Researcher: The target is a bacterial DUF4442 domain-containing protein.

Target sequence: MSTTYPAAGATLLANWERLHRLPFGKRLFSWAVGRTAPYTGTIGGLYTDVRPGYARVELRDRRRVRNHLASVHAVALVNLAEMTSGVALLTALPPGVRGIVTGLSISYTKKARGTLVCETHTESPRDVQANTVQAVDAIVRDAAGDEVARCTVQWRLSPPSSAAA

Starting minibinder sequence: VTFSKAEVKETMREFARVMFQEKVAEGGDDAPALPAEGSEAYDAALARMQAKLDAFVDEYFGDDEDAEITEDQVEALEELISQ

Co-folded model of the target and the binder:
């Protein structure tokens, strides 16, 4: 498995700072991320806040993300959780540390309808060794504030190449 | 909430900088090298892209400099550009 981004979290943060205060800049930031991660971009998630170790993404309830029962598709919610956890983790990583997803576990607790919000908080990892694993939670809520899904994303971290030697 | 054409142009100009970074990231072994950031060649290339985006905004929203541009209109522009 490859990581979602070749660039360090510093680049993500710099681009966020460049764009987020400008008119529709958050939408352009989200498109830029979706261009570098094409599958991720297919659901049209909107990054609304990005800080070191934190990301917030909104997902509009549009036909292209719905299942046959007019709820947001379970797999779209996995995508939403993965993209949110990815930016939160990448912006928390020390320079040169890379990560790949090695597992996803999601549970669904309410039908997902309307605009959804996914949030992730994660800590900067300390003392990254070969085979270090960091579990990152992504929590999806609806407009009523109710949790509709919770995903745990397992990341395997690799130290900078010179440190690994 | 509404935006002026000048505000939309400013956002698209900053997006051009992000697009330059994305072009480098998309490049494989075959992609032409972009000029170094801060060089005159980089500045000229960025200015050309920014001028094209300015012209696109003027064409899309017309000549009315006093137009108030809504979030829905910006969303429509974003979707058009992403195609």

Modeller: All structures and binding changes here are computer predictions, not laboratory measurements.

Researcher: What do the binder mutations Phe3→Leu and Glu22→Asp do in the first trial?

Modeller: Computed binding goes down. In the starting design, our baseline, Phe3 lies in a loop against target Pro23, while Glu22 on helix 1 touches target Thr36 and forms a salt bridge with target Arg35. The smaller replacements may not reach these partners, but the variant cannot be placed reliably.

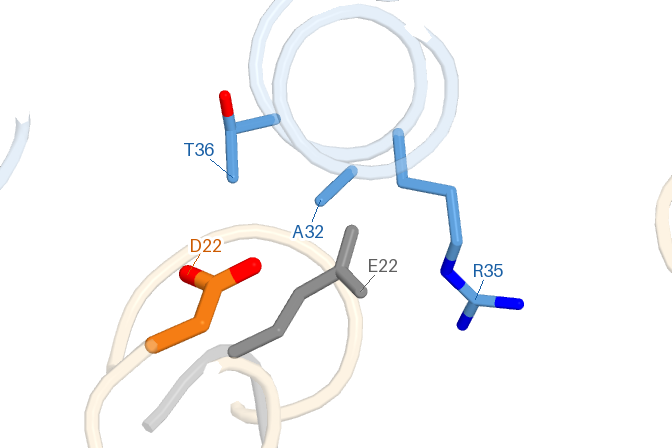
Glu22→Asp near target Ala32, Arg35 and Thr36, with the old side chain gray, the new one orange and target residues blue. Throughout, dashed lines are the polar contacts of just the one model drawn; the discussion ignores those that don't recur across predictions.

Researcher: What about Glu7→Asn with Leu77→Ile?

Modeller: The pair is expected to reduce affinity. Binder Glu7 rests against target Pro23, whereas Leu77 on helix 3 has no lasting target contact. The new pose is uncertain, leaving the cause unclear.

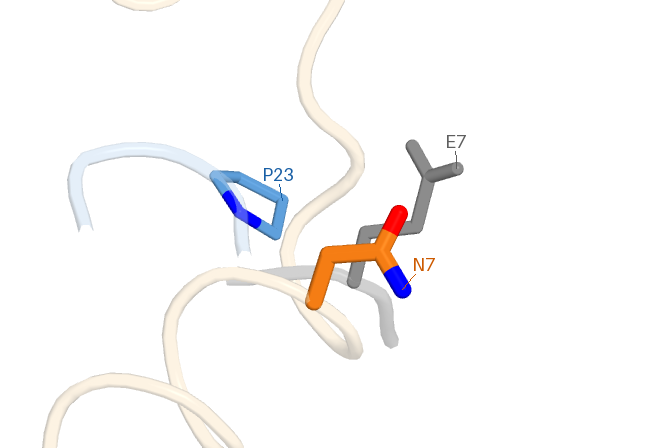
Glu7→Asn beside target Pro23.

Researcher: And Glu14→Met with Val74→Leu?

Modeller: The modelled interface deteriorates. Binder Glu14 touches target Leu22 and pairs with target Arg18, while Val74 meets target Phe24. No dependable pose emerges, but methionine probably cannot replace the polar interaction with arginine.

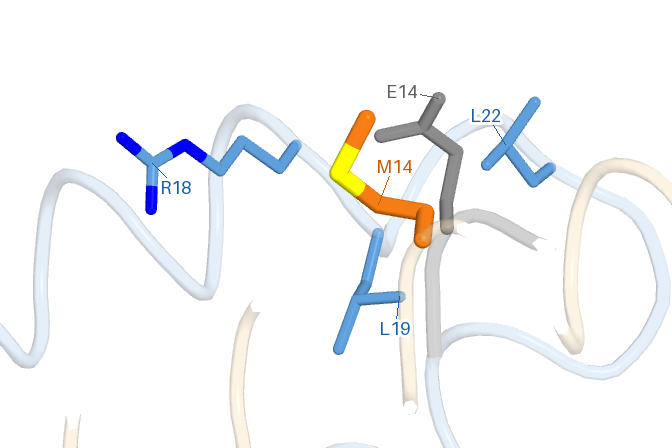
Glu14→Met near target Arg18, Leu19 and Leu22.

Researcher: How do Glu14→Asp and Val74→Ile fare?

Modeller: Computed binding goes down sharply, with no clear placement. Aspartate keeps the charge but shortens the reach toward target Arg18, and isoleucine adds bulk by target Phe24. Either could be responsible.

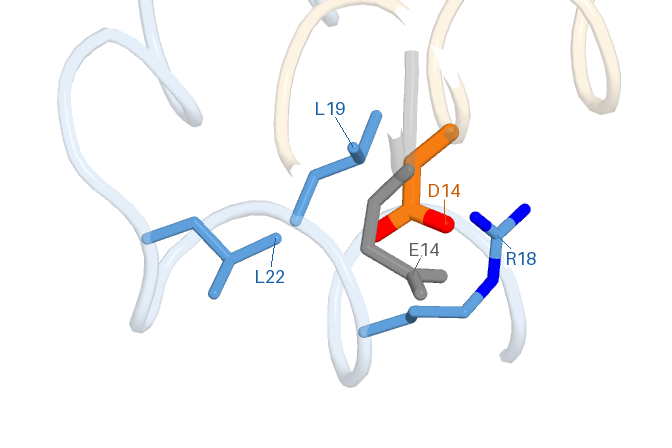
Glu14→Asp near target Arg18, Leu19 and Leu22.

Researcher: What happens with Thr11→Met and Glu75→Asp?

Modeller: They are expected to reduce affinity. Binder Thr11 nestles against target Leu22 and Phe24 and hydrogen-bonds to the backbone of target Pro23. Glu75 forms a salt bridge with target Arg27. The new contacts are uncertain, but losing threonine's hydroxyl or shortening the acid could matter.

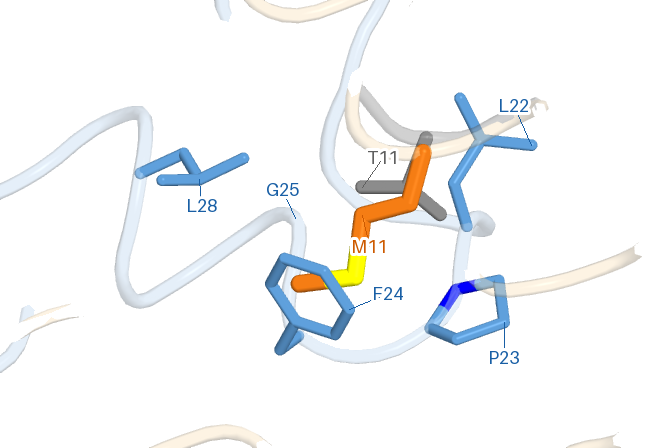
Thr11→Met near target Leu22, Pro23 and Phe24, with the variant laid onto the earlier design's pose.

Researcher: What about Arg17→His with Glu22→Gln?

Modeller: The modelled interface improves, making this the baseline. Binder His17 still touches target Arg18, probably with less repulsion than the positively charged Arg17. Gln22 gives up the salt bridge to target Arg35, keeps touching target Thr36 and hydrogen-bonds to the backbone of target Ala32. Binder Phe15 also gains contact with target Leu19. Neither mutation can be credited alone.

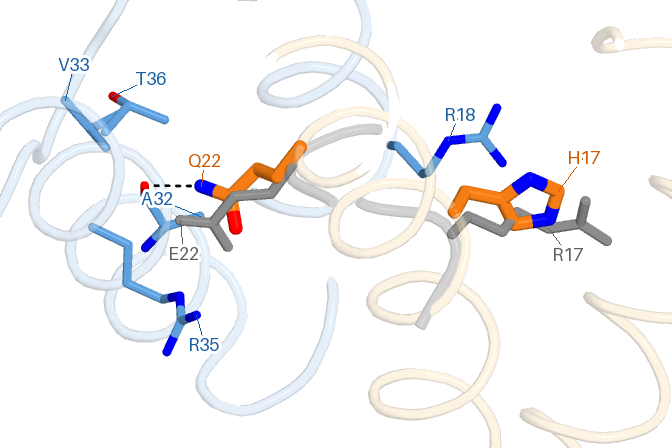
Arg17→His and Glu22→Gln with target Arg18, Ala32, Arg35 and Thr36.

Researcher: And Glu7→Lys with Glu78→Gln?

Modeller: Computed binding is essentially unchanged, so the baseline stays. Binder Lys7 keeps the contact with target Pro23, and Gln78 trades a salt bridge with target Arg27 for packing against target Leu28. Neither acid appears essential, unless the effects cancel.

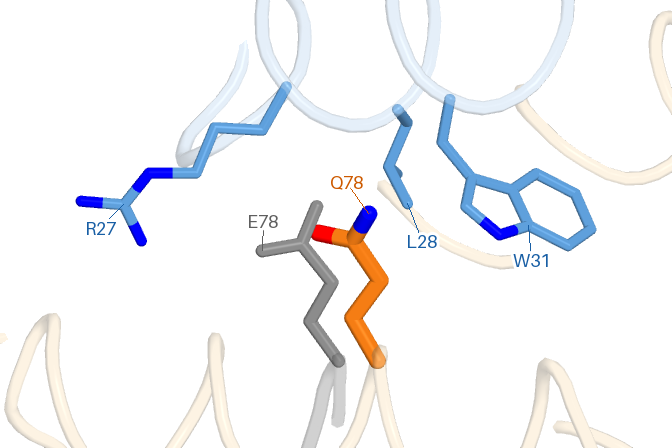
Glu78→Gln near target Arg27, Leu28 and Trp31.

Researcher: What comes of Phe3→Ile, Glu14→Tyr and Glu26→Trp?

Modeller: The modelled interface deteriorates greatly. In the baseline, Phe3 touches target Pro23, Glu14 pairs with target Arg18, and Glu26 only grazes target Arg35. Bulky rings may fit poorly in place of the acids, though there is no trustworthy pose to check.

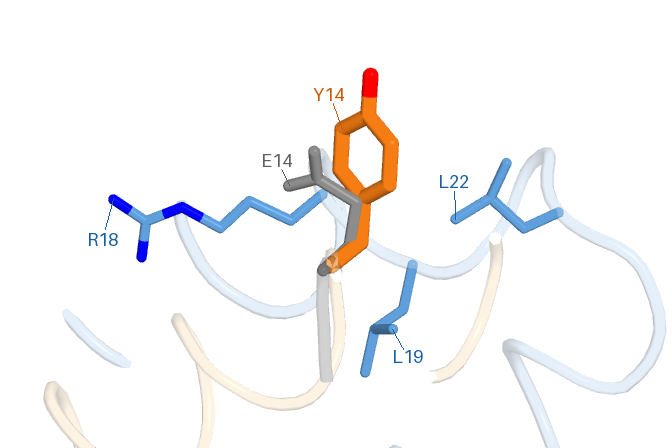
Glu14→Tyr near target Arg18, Leu19 and Leu22.

Researcher: How about Glu14→Arg with Glu75→Asp?

Modeller: Computed binding goes down. Binder Arg14 still lies against target Arg18 and Leu22 but loses the salt bridge, whereas Asp75 keeps its bridge to target Arg27. That suggests the charge reversal is costly, although it is not isolated.

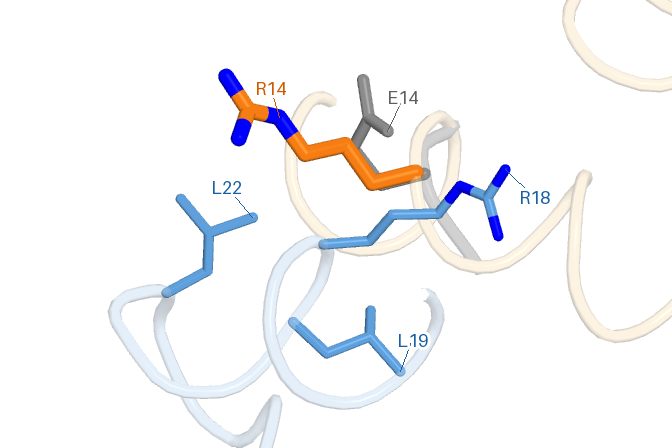
Glu14→Arg near target Arg18, Leu19 and Leu22.

Researcher: What do His17→Asp and Val74→Tyr do?

Modeller: Together they are expected to reduce affinity. Binder Asp17 gains a salt bridge with target Arg18, but Tyr74 meets target Arg27 instead of Phe24. Binder Thr11 also loses target Phe24 and its hydrogen bond to target Pro23. These losses seem to outweigh the new charge pair.

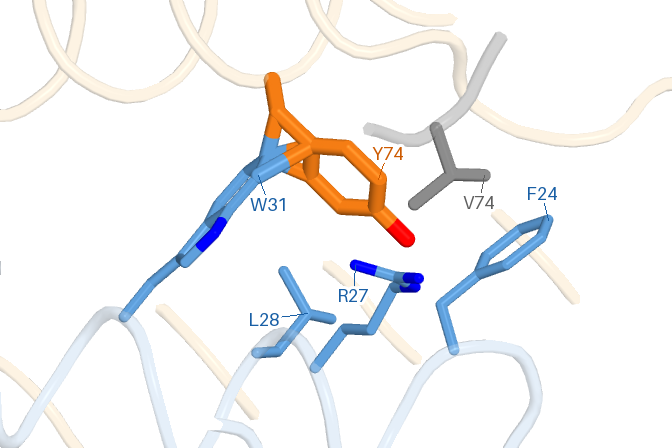
Val74→Tyr near target Phe24 and Arg27, with the old binder laid onto the new pose.

Researcher: And the binder mutations Thr11→His and Glu75→Arg?

Modeller: The modelled interface deteriorates. His11 touches target Phe24 and Leu28 but lacks threonine's hydrogen bond, and binder Val8 and Met12 lose target Phe24. Arg75 replaces a salt bridge with a like charge beside target Arg27. Disturbed packing and repulsion may both contribute.

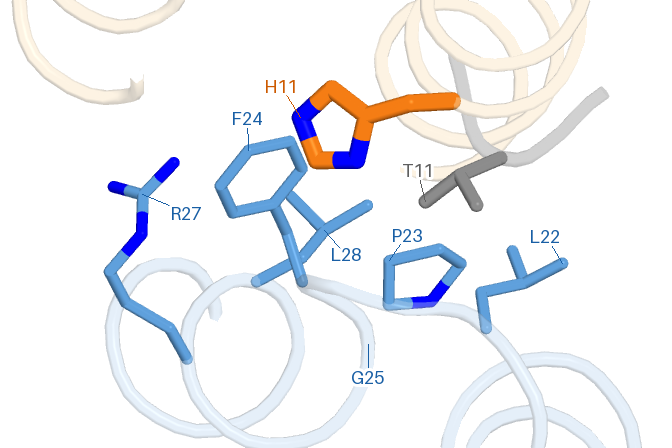
Thr11→His near target Pro23, Phe24 and Leu28.

Researcher: How does the trial of Glu14→Asp with Glu75→Gln turn out?

Modeller: Computed binding goes down steeply, and the pose becomes unreliable. The baseline's salt bridges to target Arg18 and Arg27 are both at stake. Both trials containing Asp14 show large losses, hinting that length matters there.

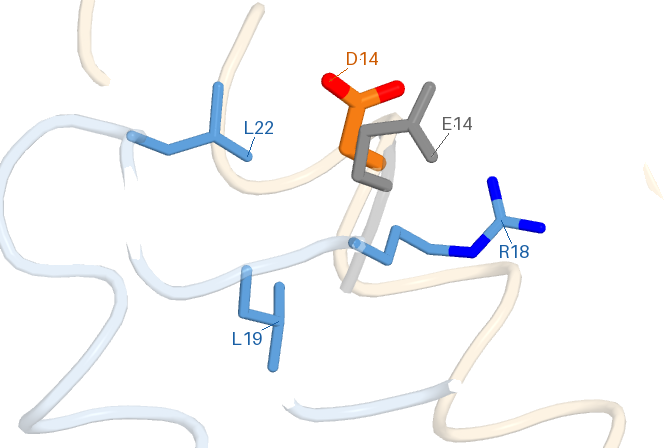
Glu14→Asp beside target Arg18, Leu19 and Leu22.

Researcher: What about Thr11→Tyr, Val74→Trp and Glu78→Gln in the binder?

Modeller: This set is expected to reduce affinity. Tyr11 touches target Leu22 and Pro23, Trp74 takes over the hydrogen bond to that proline's backbone, and Gln78 exchanges target Arg27 for Leu28. The binder shifts, and its Val8 and Met12 lose target Phe24, perhaps because the large rings crowd it.

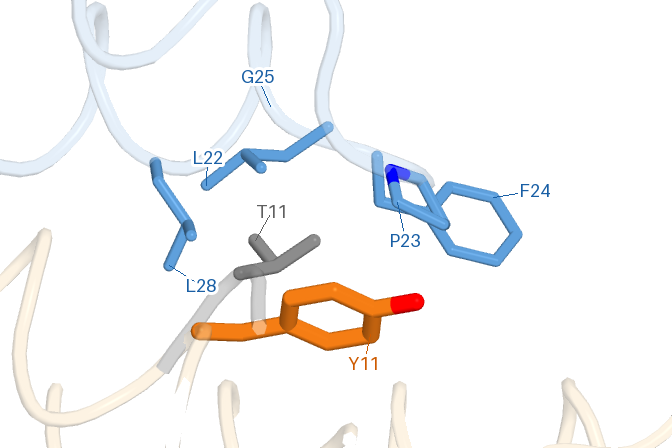
Thr11→Tyr near target Leu22, Pro23 and Phe24.

Researcher: What happens with Val8→Pro, Glu10→Gln and Ser82→Asn?

Modeller: Computed binding goes down. In the baseline, Val8 meets target Phe24, Glu10 meets target Leu22, and Ser82 brushes target Trp31. Proline could distort helix 1, but the variant's placement is too uncertain to tell.

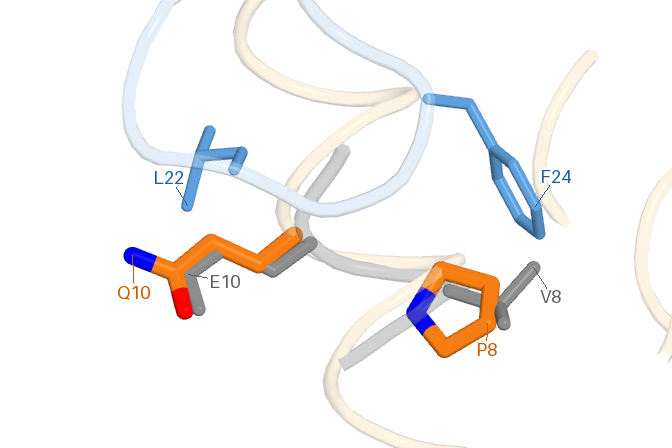
Val8→Pro and Glu10→Gln with target Leu22 and Phe24.

Researcher: And Phe3→Tyr with Ala25→Arg?

Modeller: Computed binding goes up, and both join the baseline. Binder Tyr3 reaches target Phe24 as well as Pro23. Ala25 has no lasting contact, whereas the longer Arg25 hydrogen-bonds to the target's Thr11. Binder Met19 also gains target Trp31 and Ala32. The pair plausibly helps by widening the interface.

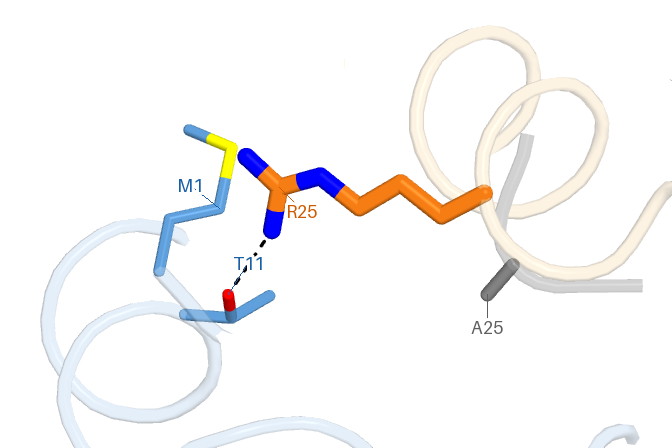
Ala25→Arg with target Met1 and Thr11.

Researcher: How do Glu14→Gln, Glu71→Asp and Ser82→Ala fare?

Modeller: They are expected to enhance affinity, and all enter the baseline. Binder Gln14 keeps glutamate's length and packing, replacing the salt bridge to target Arg18 with a hydrogen bond. Asp71 forms a salt bridge with target Arg27, which Glu71 only skims. Ala82 touches target Trp31, as serine does. The new bridge may help, but the contributions cannot be separated.

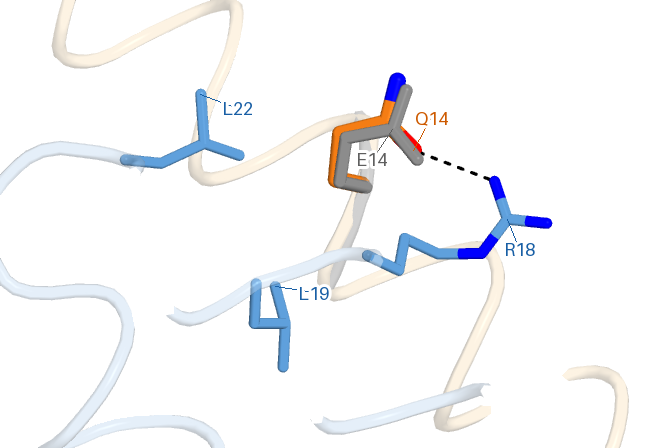
Glu14→Gln near target Arg18, Leu19 and Leu22.

Researcher: What about Glu65→Asp with Ile69→Val?

Modeller: The modelled interface deteriorates. These binder loop positions make no sustained target contact before or after, so the contacts do not explain it.

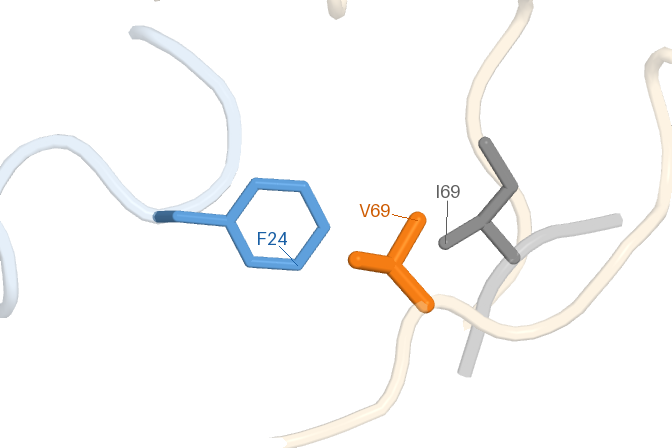
Ile69→Val and target Phe24, with the old binder laid onto the new pose.

Researcher: Which design is best overall?

Modeller: The one carrying Phe3→Tyr, Glu14→Gln, Arg17→His, Glu22→Gln, Ala25→Arg, Glu71→Asp and Ser82→Ala. Its computed binding is far above the starting design's, and its interface is confidently predicted.

Final sequence: VTYSKAEVKETMRQFAHVMFQQKVREGGDDAPALPAEGSEAYDAALARMQAKLDAFVDEYFGDDEDAEITDDQVEALEELIAQ

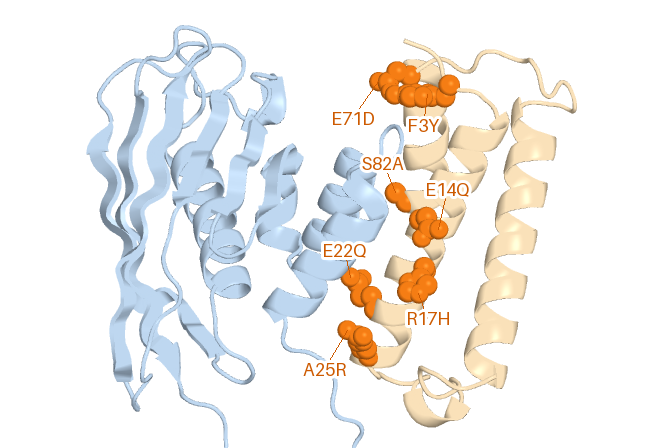
The final complex, with the target pale blue, the binder pale orange and side chains that differ from the start as orange spheres.

Researcher: What does this target want from a binder?

Modeller: The predictions favor snug packing around target Leu22, Pro23 and Phe24, using an aromatic ring at binder position 3, valines at 8 and 74, and a small, hydrogen-bonding threonine at 11. The binder's hydrophobic Phe15 and Met19 cover the patch around target Trp31.

They also favor neutral polar partners for target Arg18 and Arg35: in the final model, binder Gln14 and His17 hydrogen-bond to the former, and Gln22 to the latter. Target Arg27 pairs with the binder's acidic Asp71 and Glu78, while the long Arg25 reaches target Tyr5, Pro6 and Thr11.

On the binder, they disfavor larger side chains at 11 and 74, proline at 8, a shortened acid at 14 or 22, and arginine facing target Arg18 or Arg27. Because every trial combines mutations, these preferences at single positions remain inferences.